Researcher: The target is a putative pterin-4-alpha-carbinolamine dehydratase from Actinomycetota: MFSEVNGKLSSTFVFADFDESMAFVNAVAEVANEHDHHPDISISWNTVVIECCTHSADGAITELDHALAASISQLKQVGG

The starting antibody Fv, numbered sequentially along each chain, with H: and L: distinguishing its heavy and light residues from the target's, is: VH: QVQLQESGAEVMKPGASVKISCKATGYNIKYYFMEWMKQRPGGGLEYIGEISLLFGQTYYNEKFKGKATFTADTSSNTAYMQLSSLTSEDSAVYYCARLHGLDDYWGQGTTLTVSS VL: DIELTQSPATLSVTPGDSVSLSCRASQSVDEFLHWYQQKSHEPPRLLIKYAKYKGSGIPSRFSGSGSGTDFTLSINSVETEDFGMYFCGQTDSLPYTFGGGTKLEIK

The two are predicted to dock like this:
């Protein structure tokens, strides 16, 4: 699901429309707040790009990023 | 503080239907999946399925299709599972849970006894 | 469906012993394997999420390792409150599935 791209854990999620993209982004926000660790989120119509890194570790990927990426990956169901 | 509170124990006759509730406090159920599990005495856990209000989707484990039906009410922040056409095989403890995220949250369990 | 096989079925130990519990998946579940403790008449309690991350309030004596198909829960210096049932569960693929459990009991 997530892979390392330009020093960040990155994944792209594609949805049926903008409403589904926004629904996913809101779910990501809830999960990120629970982790107390937040990704970069880019939304373009039906496409959401999530990028994780740890700014306090000079932008490196840490275990916090891996845990967050795992939780975000679980938000998409079979068939979504 | 996240908490899932299930409805109380039920004693039912074969052929009846029952609706188990799961009230969430400390978060909004519309942003998360709600999972349902079954556990028979001395047995392991079985996943029944899940509901997502955010995506308007349900998933039922094939074993429970036609047996379980999920609904939810965002205004009361409560999820429901209905079990139909009860048999003795449905006697078990039923859990609701929120499994997606860093932590899990589980209801306290609802004991269902189906006997004549 | 992904089958999770736990071993051993029963593990008898003295408080203070260190133990390892095994969970093997019939196909890769990547890191989406979780460990639970369950005591009589209680719901499952999350110990380890995503193979290696301790849940909130879980003592440091618990740790998890593995990925793919082979997973281990380790308890360093078992305490009396640790006796009970231990399950693994996977959330990689629907339907989600659970192992049959390992009973940790006092010798």
């Amino acid at each position: 699901m997530f892979s390392e791209v330009n020093g960040k854990l990155s994944s792209t999620f594609v949805f049926a429309d903008f409403d589904e993209s926004m629904a996913f982004v809101n779910a990501v926000a809830e999960v990120a707040n629970e982790h107390d660790h937040h990704p970069d989120i880019s939304i373009s119509w039906n496409t959401v790009v999530i990028e994780c890194c740890t700014h306090s570790a000079d932008g490196a990927i840490t275990e916090l990023d891996h845990a967050l990426a795992a939780s975000i990956s679980q938000l998409k169901q079979v068939g979504g | 503080q996240v908490q899932l509170q299930e409805s109380g124990a039920e004693v039912m006759k074969p052929g009846a239907s029952v609706k188990i509730s799961c009230k969430a406090t400390g978060y909004n159920i519309k942003y998360y999946f709600m999972e349902w599990m079954k556990q028979r005495p001395g047995g392991g856990l079985e996943y029944i399925g899940e509901i997502s209000l955010l995506f308007g989707q349900t998933y039922y484990n094939e074993k429970f299709k036609g047996k379980a039906t999920f609904t939810a009410d965002t205004s009361s922040n409560t999820a429901y599972m209905q079990l139909s056409s009860l048999t003795s095989e449905d006697s078990a403890v039923y859990y609701c849970a929120r499994l997606h995220g860093l932590d899990d949250y589980w209801g306290q369990g609802t004991t269902l006894t189906v006997s004549s | 469906d992904i089958e999770l096989t736990q071993s051993p079925a029963t593990l008898s130990v003295t408080p203070g012993d260190s133990v390892s519990l095994s969970c093997r998946a019939s196909q890769s579940v990547d890191e989406f394997l979780h460990w639970y403790q369950q005591k009589s008449h209680e719901p499952p309690r999350l110990l380890i999420k995503y193979a290696k991350y301790k849940g909130s309030g879980i003592p440091s004596r618990f740790s998890g390792s593995g990925s793919g198909t082979d997973f281990t829960l380790s308890i360093n210096s078992v305490e009396t409150e640790d006796f009970g049932m231990y399950f693994c569960g996977q959330t990689d693929s629907l339907p989600y599935t659970f192992g049959g459990g390992t009973k940790l009991e006092i010798k």

Modeller: Every structure and outcome here is computed, and none rests on a binding measurement.

Researcher: Is the mutant with H: leucine 54 to phenylalanine and L: tyrosine 50 to serine a worse binder than the start?

Modeller: Yes, it is predicted to be worse. H:Phe54 keeps Ala27 but loses Ala23. L:Tyr50 lies against Ala70 and Ser71 and hydrogen-bonds to the latter, whereas the short serine only grazes Ala70. Either loss could be responsible.

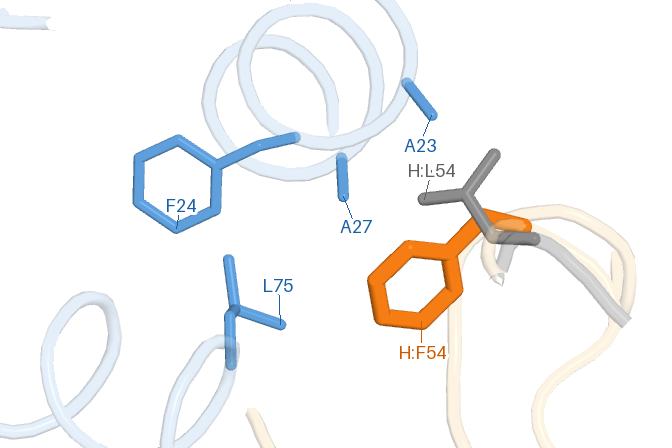
H: leucine 54 to phenylalanine near Ala23 and Ala27, with the old side chain gray, the new orange and target residues blue. The close-ups each come from a single predicted structure, whose polar contacts are dashed; some don't hold up in repeat predictions, and the text doesn't count them.

Researcher: Would H: tyrosine 31 to tryptophan with H: arginine 98 to tyrosine improve our hit?

Modeller: No, a predicted setback. H:Trp31 adds Ala23 and Ala27 to its Asn26 and Glu30 contacts, but neutral H:Tyr98 cannot keep arginine's salt bridge to Glu34. That pairing probably outweighs the extra packing.

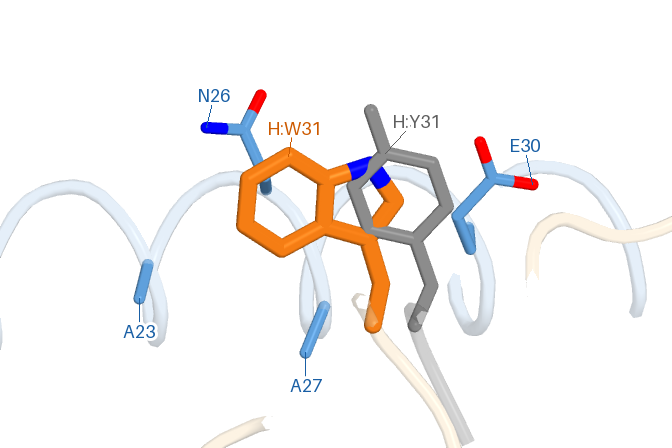
H: tyrosine 31 to tryptophan beside Ala23, Asn26, Ala27 and Glu30.

Researcher: True or false: H: phenylalanine 55 to leucine with H: histidine 100 to tyrosine would favor binding.

Modeller: False; predicted binding is far worse. In the incumbent, H:Phe55 rests on Phe24 and H:His100 hydrogen-bonds to the Gln74 backbone. The mutant cannot be placed reliably, so its contacts are unknown.

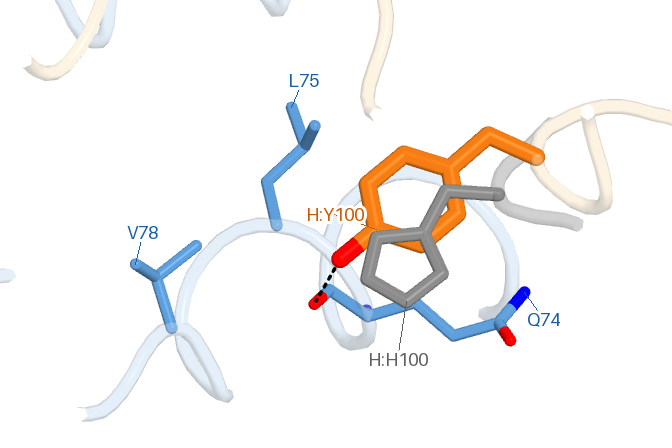
H: histidine 100 to tyrosine with Gln74, Leu75 and Val78.

Researcher: Assess whether L: tyrosine 50 to alanine with L: tyrosine 53 to methionine damages binding.

Modeller: It does; modelled binding suffers. L:Ala50 gives up Ala70 and Ser71, while L:Met53 still meets Ala67 but lacks the hydrogen bond to Glu63. New heavy-chain packing against Val78 apparently cannot compensate.

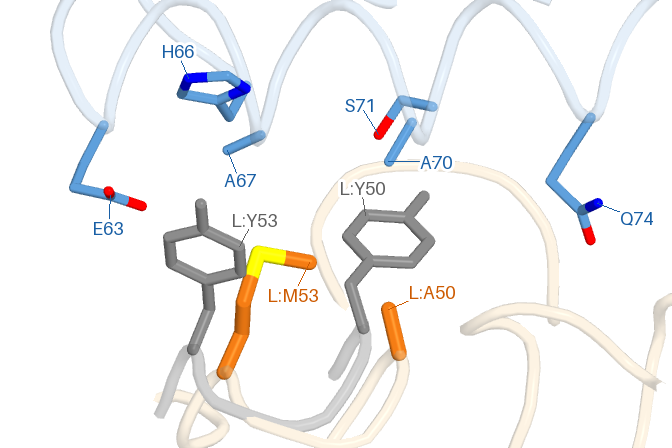
L: tyrosine 50 to alanine and L: tyrosine 53 to methionine near Glu63, Ala67 and Ser71.

Researcher: Is L: tyrosine 50 to tryptophan with L: tyrosine 53 to lysine worse than the incumbent?

Modeller: Yes, by prediction. L:Trp50 covers Ala67, Ala70 and Ser71, but the tyrosines' hydrogen bonds disappear, as does the salt bridge from L:Lys52 to Glu63. An adjacent positive charge may unsettle that bridge.

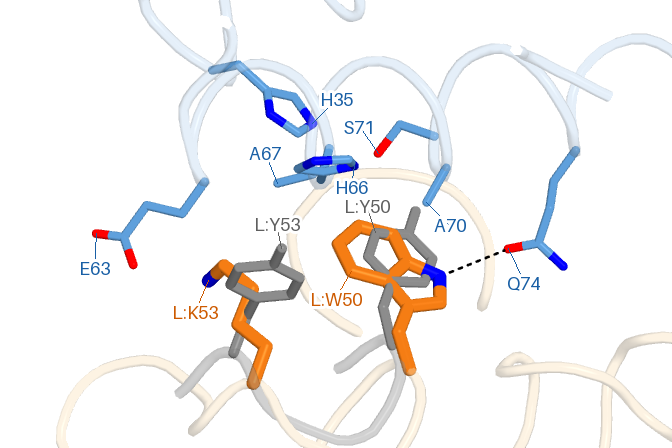
L: tyrosine 50 to tryptophan and L: tyrosine 53 to lysine near Glu63, Ala67 and Ser71.

Researcher: Would L: phenylalanine 32 to aspartate with L: threonine 91 to leucine improve on the incumbent?

Modeller: No, a large predicted setback, with no dependable bound structure. L:Phe32 normally covers Ala70, Ser73 and Gln74, and L:Thr91 hydrogen-bonds to Gln74 through backbone and side chain. Losing the ring and hydroxyl plausibly undoes that arrangement.

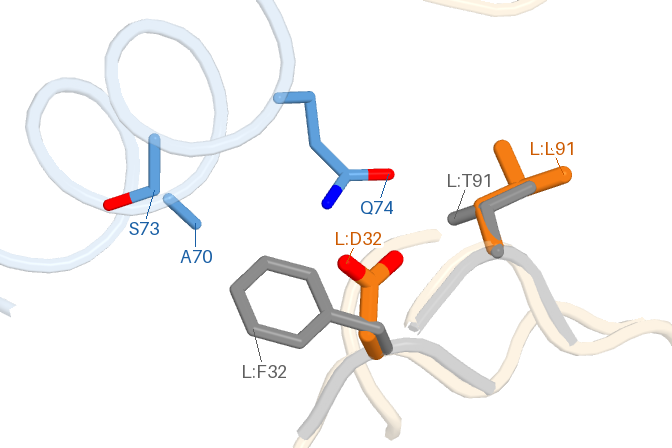
L: phenylalanine 32 to aspartate and L: threonine 91 to leucine, overlaid on the incumbent's pose by Ala70, Ser73 and Gln74.

Researcher: True or false: H: phenylalanine 55 to leucine with L: tyrosine 50 to leucine would favor binding.

Modeller: False; it is expected to disfavor binding strongly. The rings facing Phe24 and the Ala70–Ser71 patch are gone. Leucine may be too small to replace them, but the mutant's placement is too uncertain to tell.

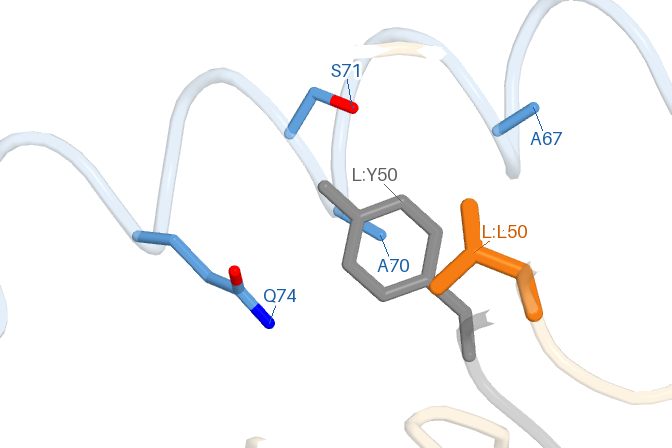
L: tyrosine 50 to leucine with Ala70 and Ser71.

Researcher: Assess whether H: leucine 54 to tyrosine with L: tyrosine 53 to isoleucine damages binding.

Modeller: It does; computed binding suffers greatly. H:Tyr54 keeps Ala23 but loses Ala27, and L:Ile53 keeps Ala67 without bonding to Glu63. Like phenylalanine, tyrosine at H:54 seems poorly shaped to span these helical alanines.

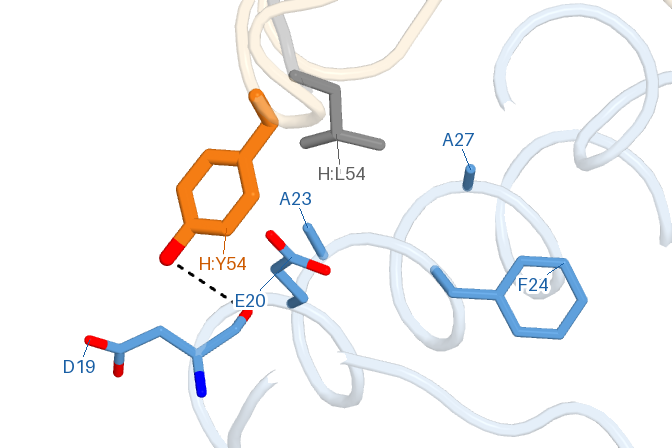
H: leucine 54 to tyrosine near Ala23, Phe24 and Ala27.

Researcher: Is H: leucine 54 to isoleucine with H: leucine 102 to lysine worse than the incumbent?

Modeller: No, it is predicted to be better, and becomes the incumbent. H:Ile54 retains Ala23 and Ala27. H:Lys102 keeps His35, adds packing against Glu34 and hydrogen-bonds to it through its own backbone, while the H:Gly101 backbone bonds to Ser71. Positive charge may suit the Glu34 neighborhood, though neither mutation is tested alone.

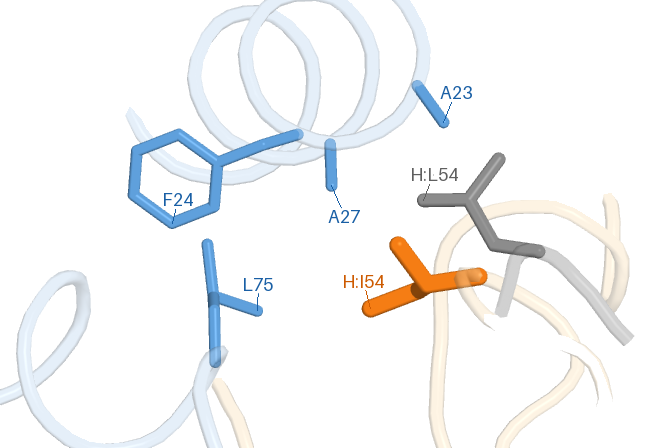
H: leucine 54 to isoleucine beside Ala23 and Ala27.

Researcher: Would adding H: aspartate 103 to asparagine and L: tyrosine 50 to leucine improve our hit?

Modeller: No, a large computed setback. H:Asn103 removes a negative charge near Glu34, but L:Leu50 holds only Ala70, and H:Gly101 also lets go of Ser71. Those losses probably overwhelm any relief from repulsion.

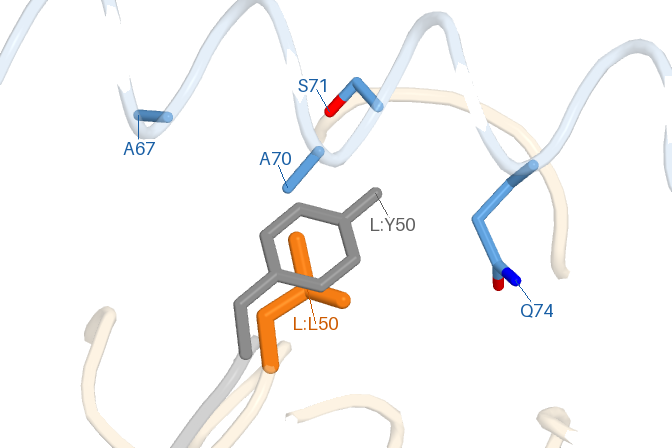
L: tyrosine 50 to leucine near Ala67, Ala70, Ser71 and Gln74.

Researcher: True or false: H: serine 52 to tyrosine with H: tyrosine 105 to arginine would favor binding.

Modeller: False; predicted binding weakens. H:Ser52 has no lasting contact, and tyrosine merely brushes Ala27 and Leu75, while H:105 stays marginal to Glu34. H:Ile54 loses Ala27, perhaps crowded by the new ring.

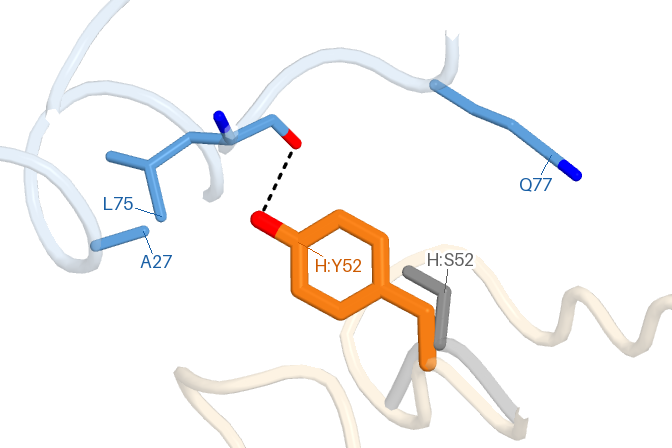
H: serine 52 to tyrosine with Ala27, Leu75 and Gln77.

Researcher: Assess whether H: phenylalanine 55 to methionine with H: lysine 102 to leucine damages binding.

Modeller: It does, severely, in the prediction. The incumbent's H:Phe55 meets Phe15 and Phe24, whereas methionine reaches only Phe24. Reverting H:102 keeps His35 but surrenders Glu34. Both losses may contribute.

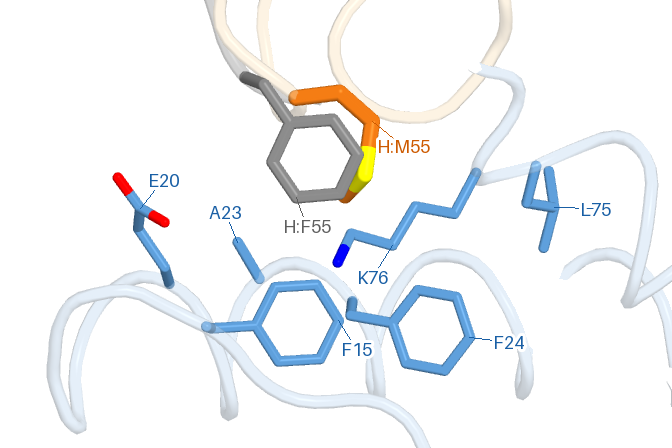
H: phenylalanine 55 to methionine near Phe15 and Phe24.

Researcher: Is H: tyrosine 105 to leucine with L: phenylalanine 32 to leucine worse than the incumbent?

Modeller: Yes, it is modelled as far worse. H:105 loses only a glancing touch on Glu34, while L:Leu32 keeps Gln74 but loses Ala70. The missing light-chain ring seems the likelier cause, without being isolated.

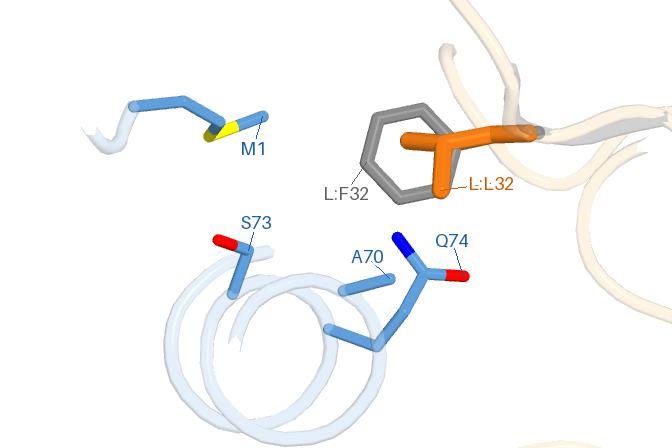
L: phenylalanine 32 to leucine beside Ala70, Ser73 and Gln74.

Researcher: Would H: histidine 100 to arginine with L: tyrosine 53 to phenylalanine improve our hit?

Modeller: Yes, a predicted improvement, and both carry forward. The longer H:Arg100 extends histidine's packing and hydrogen bonding from Gln74 to Gln77 as well; arginine's donors suit backbone carbonyls. L:Phe53 keeps Ala67 and trades the Glu63 bond for His66 packing. H:Tyr32 gains a bond to Glu34, and H:Asp103 no longer sits close to that acid. Together these apparently outweigh the lost bonds from H:Lys102 to Glu34 and L:Tyr50 to Ser71.

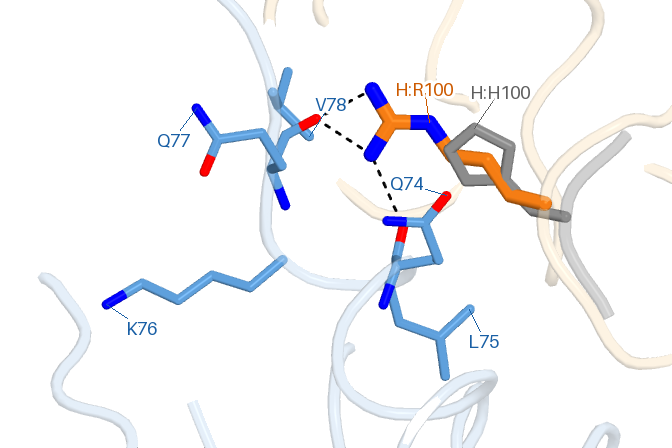
H: histidine 100 to arginine with Gln74 and Gln77.

Researcher: True or false: H: asparagine 28 to aspartate with L: leucine 94 to histidine would favor binding.

Modeller: False; predicted binding is essentially unaffected, so the incumbent stays. Neither residue at H:28 engages the target, and L:His94, like leucine, only skims the Gln77–Val78 loop.

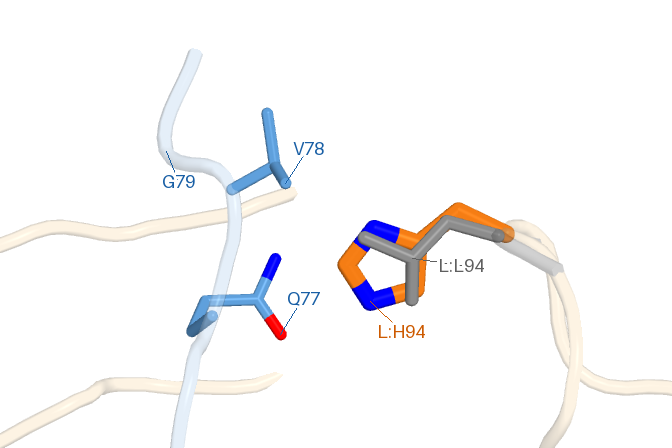
L: leucine 94 to histidine near Gln77, Val78 and Gly79.

Researcher: Assess whether H: phenylalanine 55 to tryptophan with H: lysine 102 to histidine damages binding.

Modeller: It doesn't; computed binding is about level, and the incumbent remains. H:Trp55 keeps Phe15 and Phe24, exchanges Val78 for Glu20, Lys76 and Gln77, and bonds to the Leu75 backbone. H:His102 adds Glu34 to its His35 contact. The contacts don't explain why no gain follows.

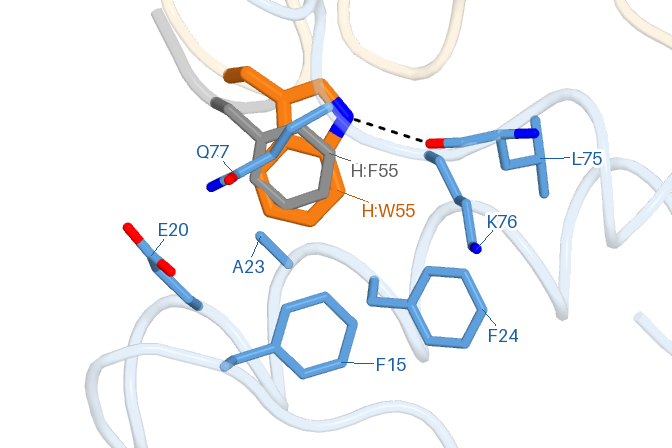
H: phenylalanine 55 to tryptophan among Phe15, Phe24 and Leu75.

Researcher: Is H: lysine 30 to tyrosine with L: leucine 94 to histidine worse than the incumbent?

Modeller: No, they are predicted to be comparable, and neither mutation is kept. H:30 remains off the interface. L:His94 now bonds to the Gly79 backbone, but lost heavy-chain packing against Phe15, Ala27 and Leu75 may offset that.

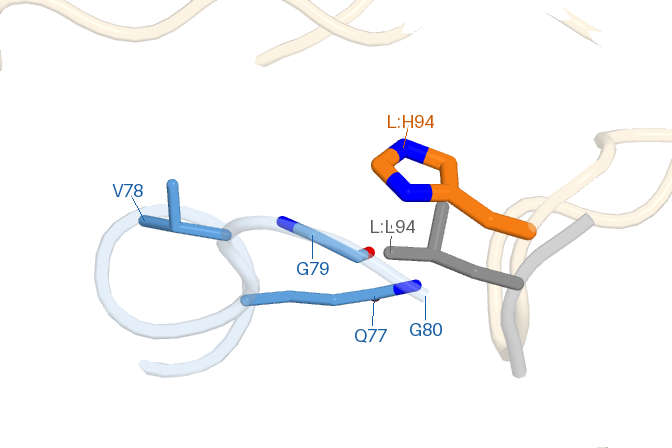
L: leucine 94 to histidine beside Val78, Gly79 and Gly80.

Researcher: Would L: aspartate 30 to glutamine with L: phenylalanine 53 to methionine improve on the incumbent?

Modeller: No, a predicted setback. L:30 goes from no stable contact to grazing Met1, while L:Met53 keeps Ala67 but loses His66, suggesting that a flat ring covers this patch better.

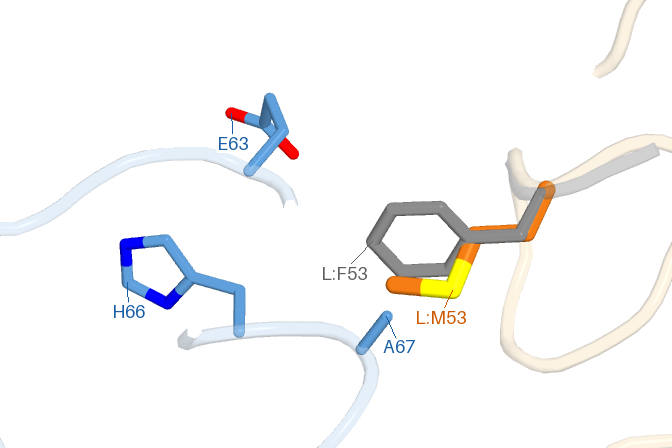
L: phenylalanine 53 to methionine near Glu63, His66 and Ala67.

Researcher: Which design is best overall?

Modeller: The one carrying H:Ile54, H:Arg100, H:Lys102 and L:Phe53, with a confidently modelled interface and far better predicted binding than the start: VH: QVQLQESGAEVMKPGASVKISCKATGYNIKYYFMEWMKQRPGGGLEYIGEISLIFGQTYYNEKFKGKATFTADTSSNTAYMQLSSLTSEDSAVYYCARLRGKDDYWGQGTTLTVSS VL: DIELTQSPATLSVTPGDSVSLSCRASQSVDEFLHWYQQKSHEPPRLLIKYAKFKGSGIPSRFSGSGSGTDFTLSINSVETEDFGMYFCGQTDSLPYTFGGGTKLEIK

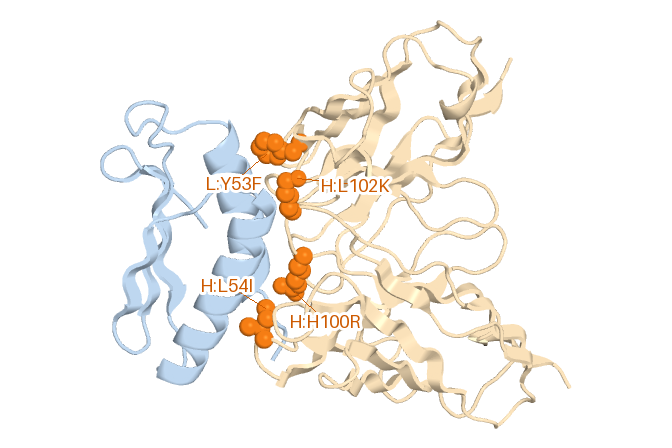
The final complex, with the target pale blue, the binder pale orange and the mutated side chains as orange spheres.

Researcher: What does this target want from a binder?

Modeller: The mutations come in pairs, so individual preferences are inferred. The predictions favor a branched aliphatic residue at H:54 across Ala23 and Ala27, and phenylalanine or tryptophan at H:55 against Phe15 and Phe24. Around Glu34 and His35, they favor the H:Arg98 salt bridge and lysine or histidine at H:102. Gln74 is best served by hydrogen bonds from H:Arg100 and L:Thr91, and the helix leading up to it by the rings of L:Phe32, L:Tyr50 and L:Phe53.

The predictions argue against replacing those rings or H:Phe55 with nonaromatic side chains, putting bulky rings at H:52 or H:54, and giving up the salt bridges to Glu34 or Glu63 for extra packing.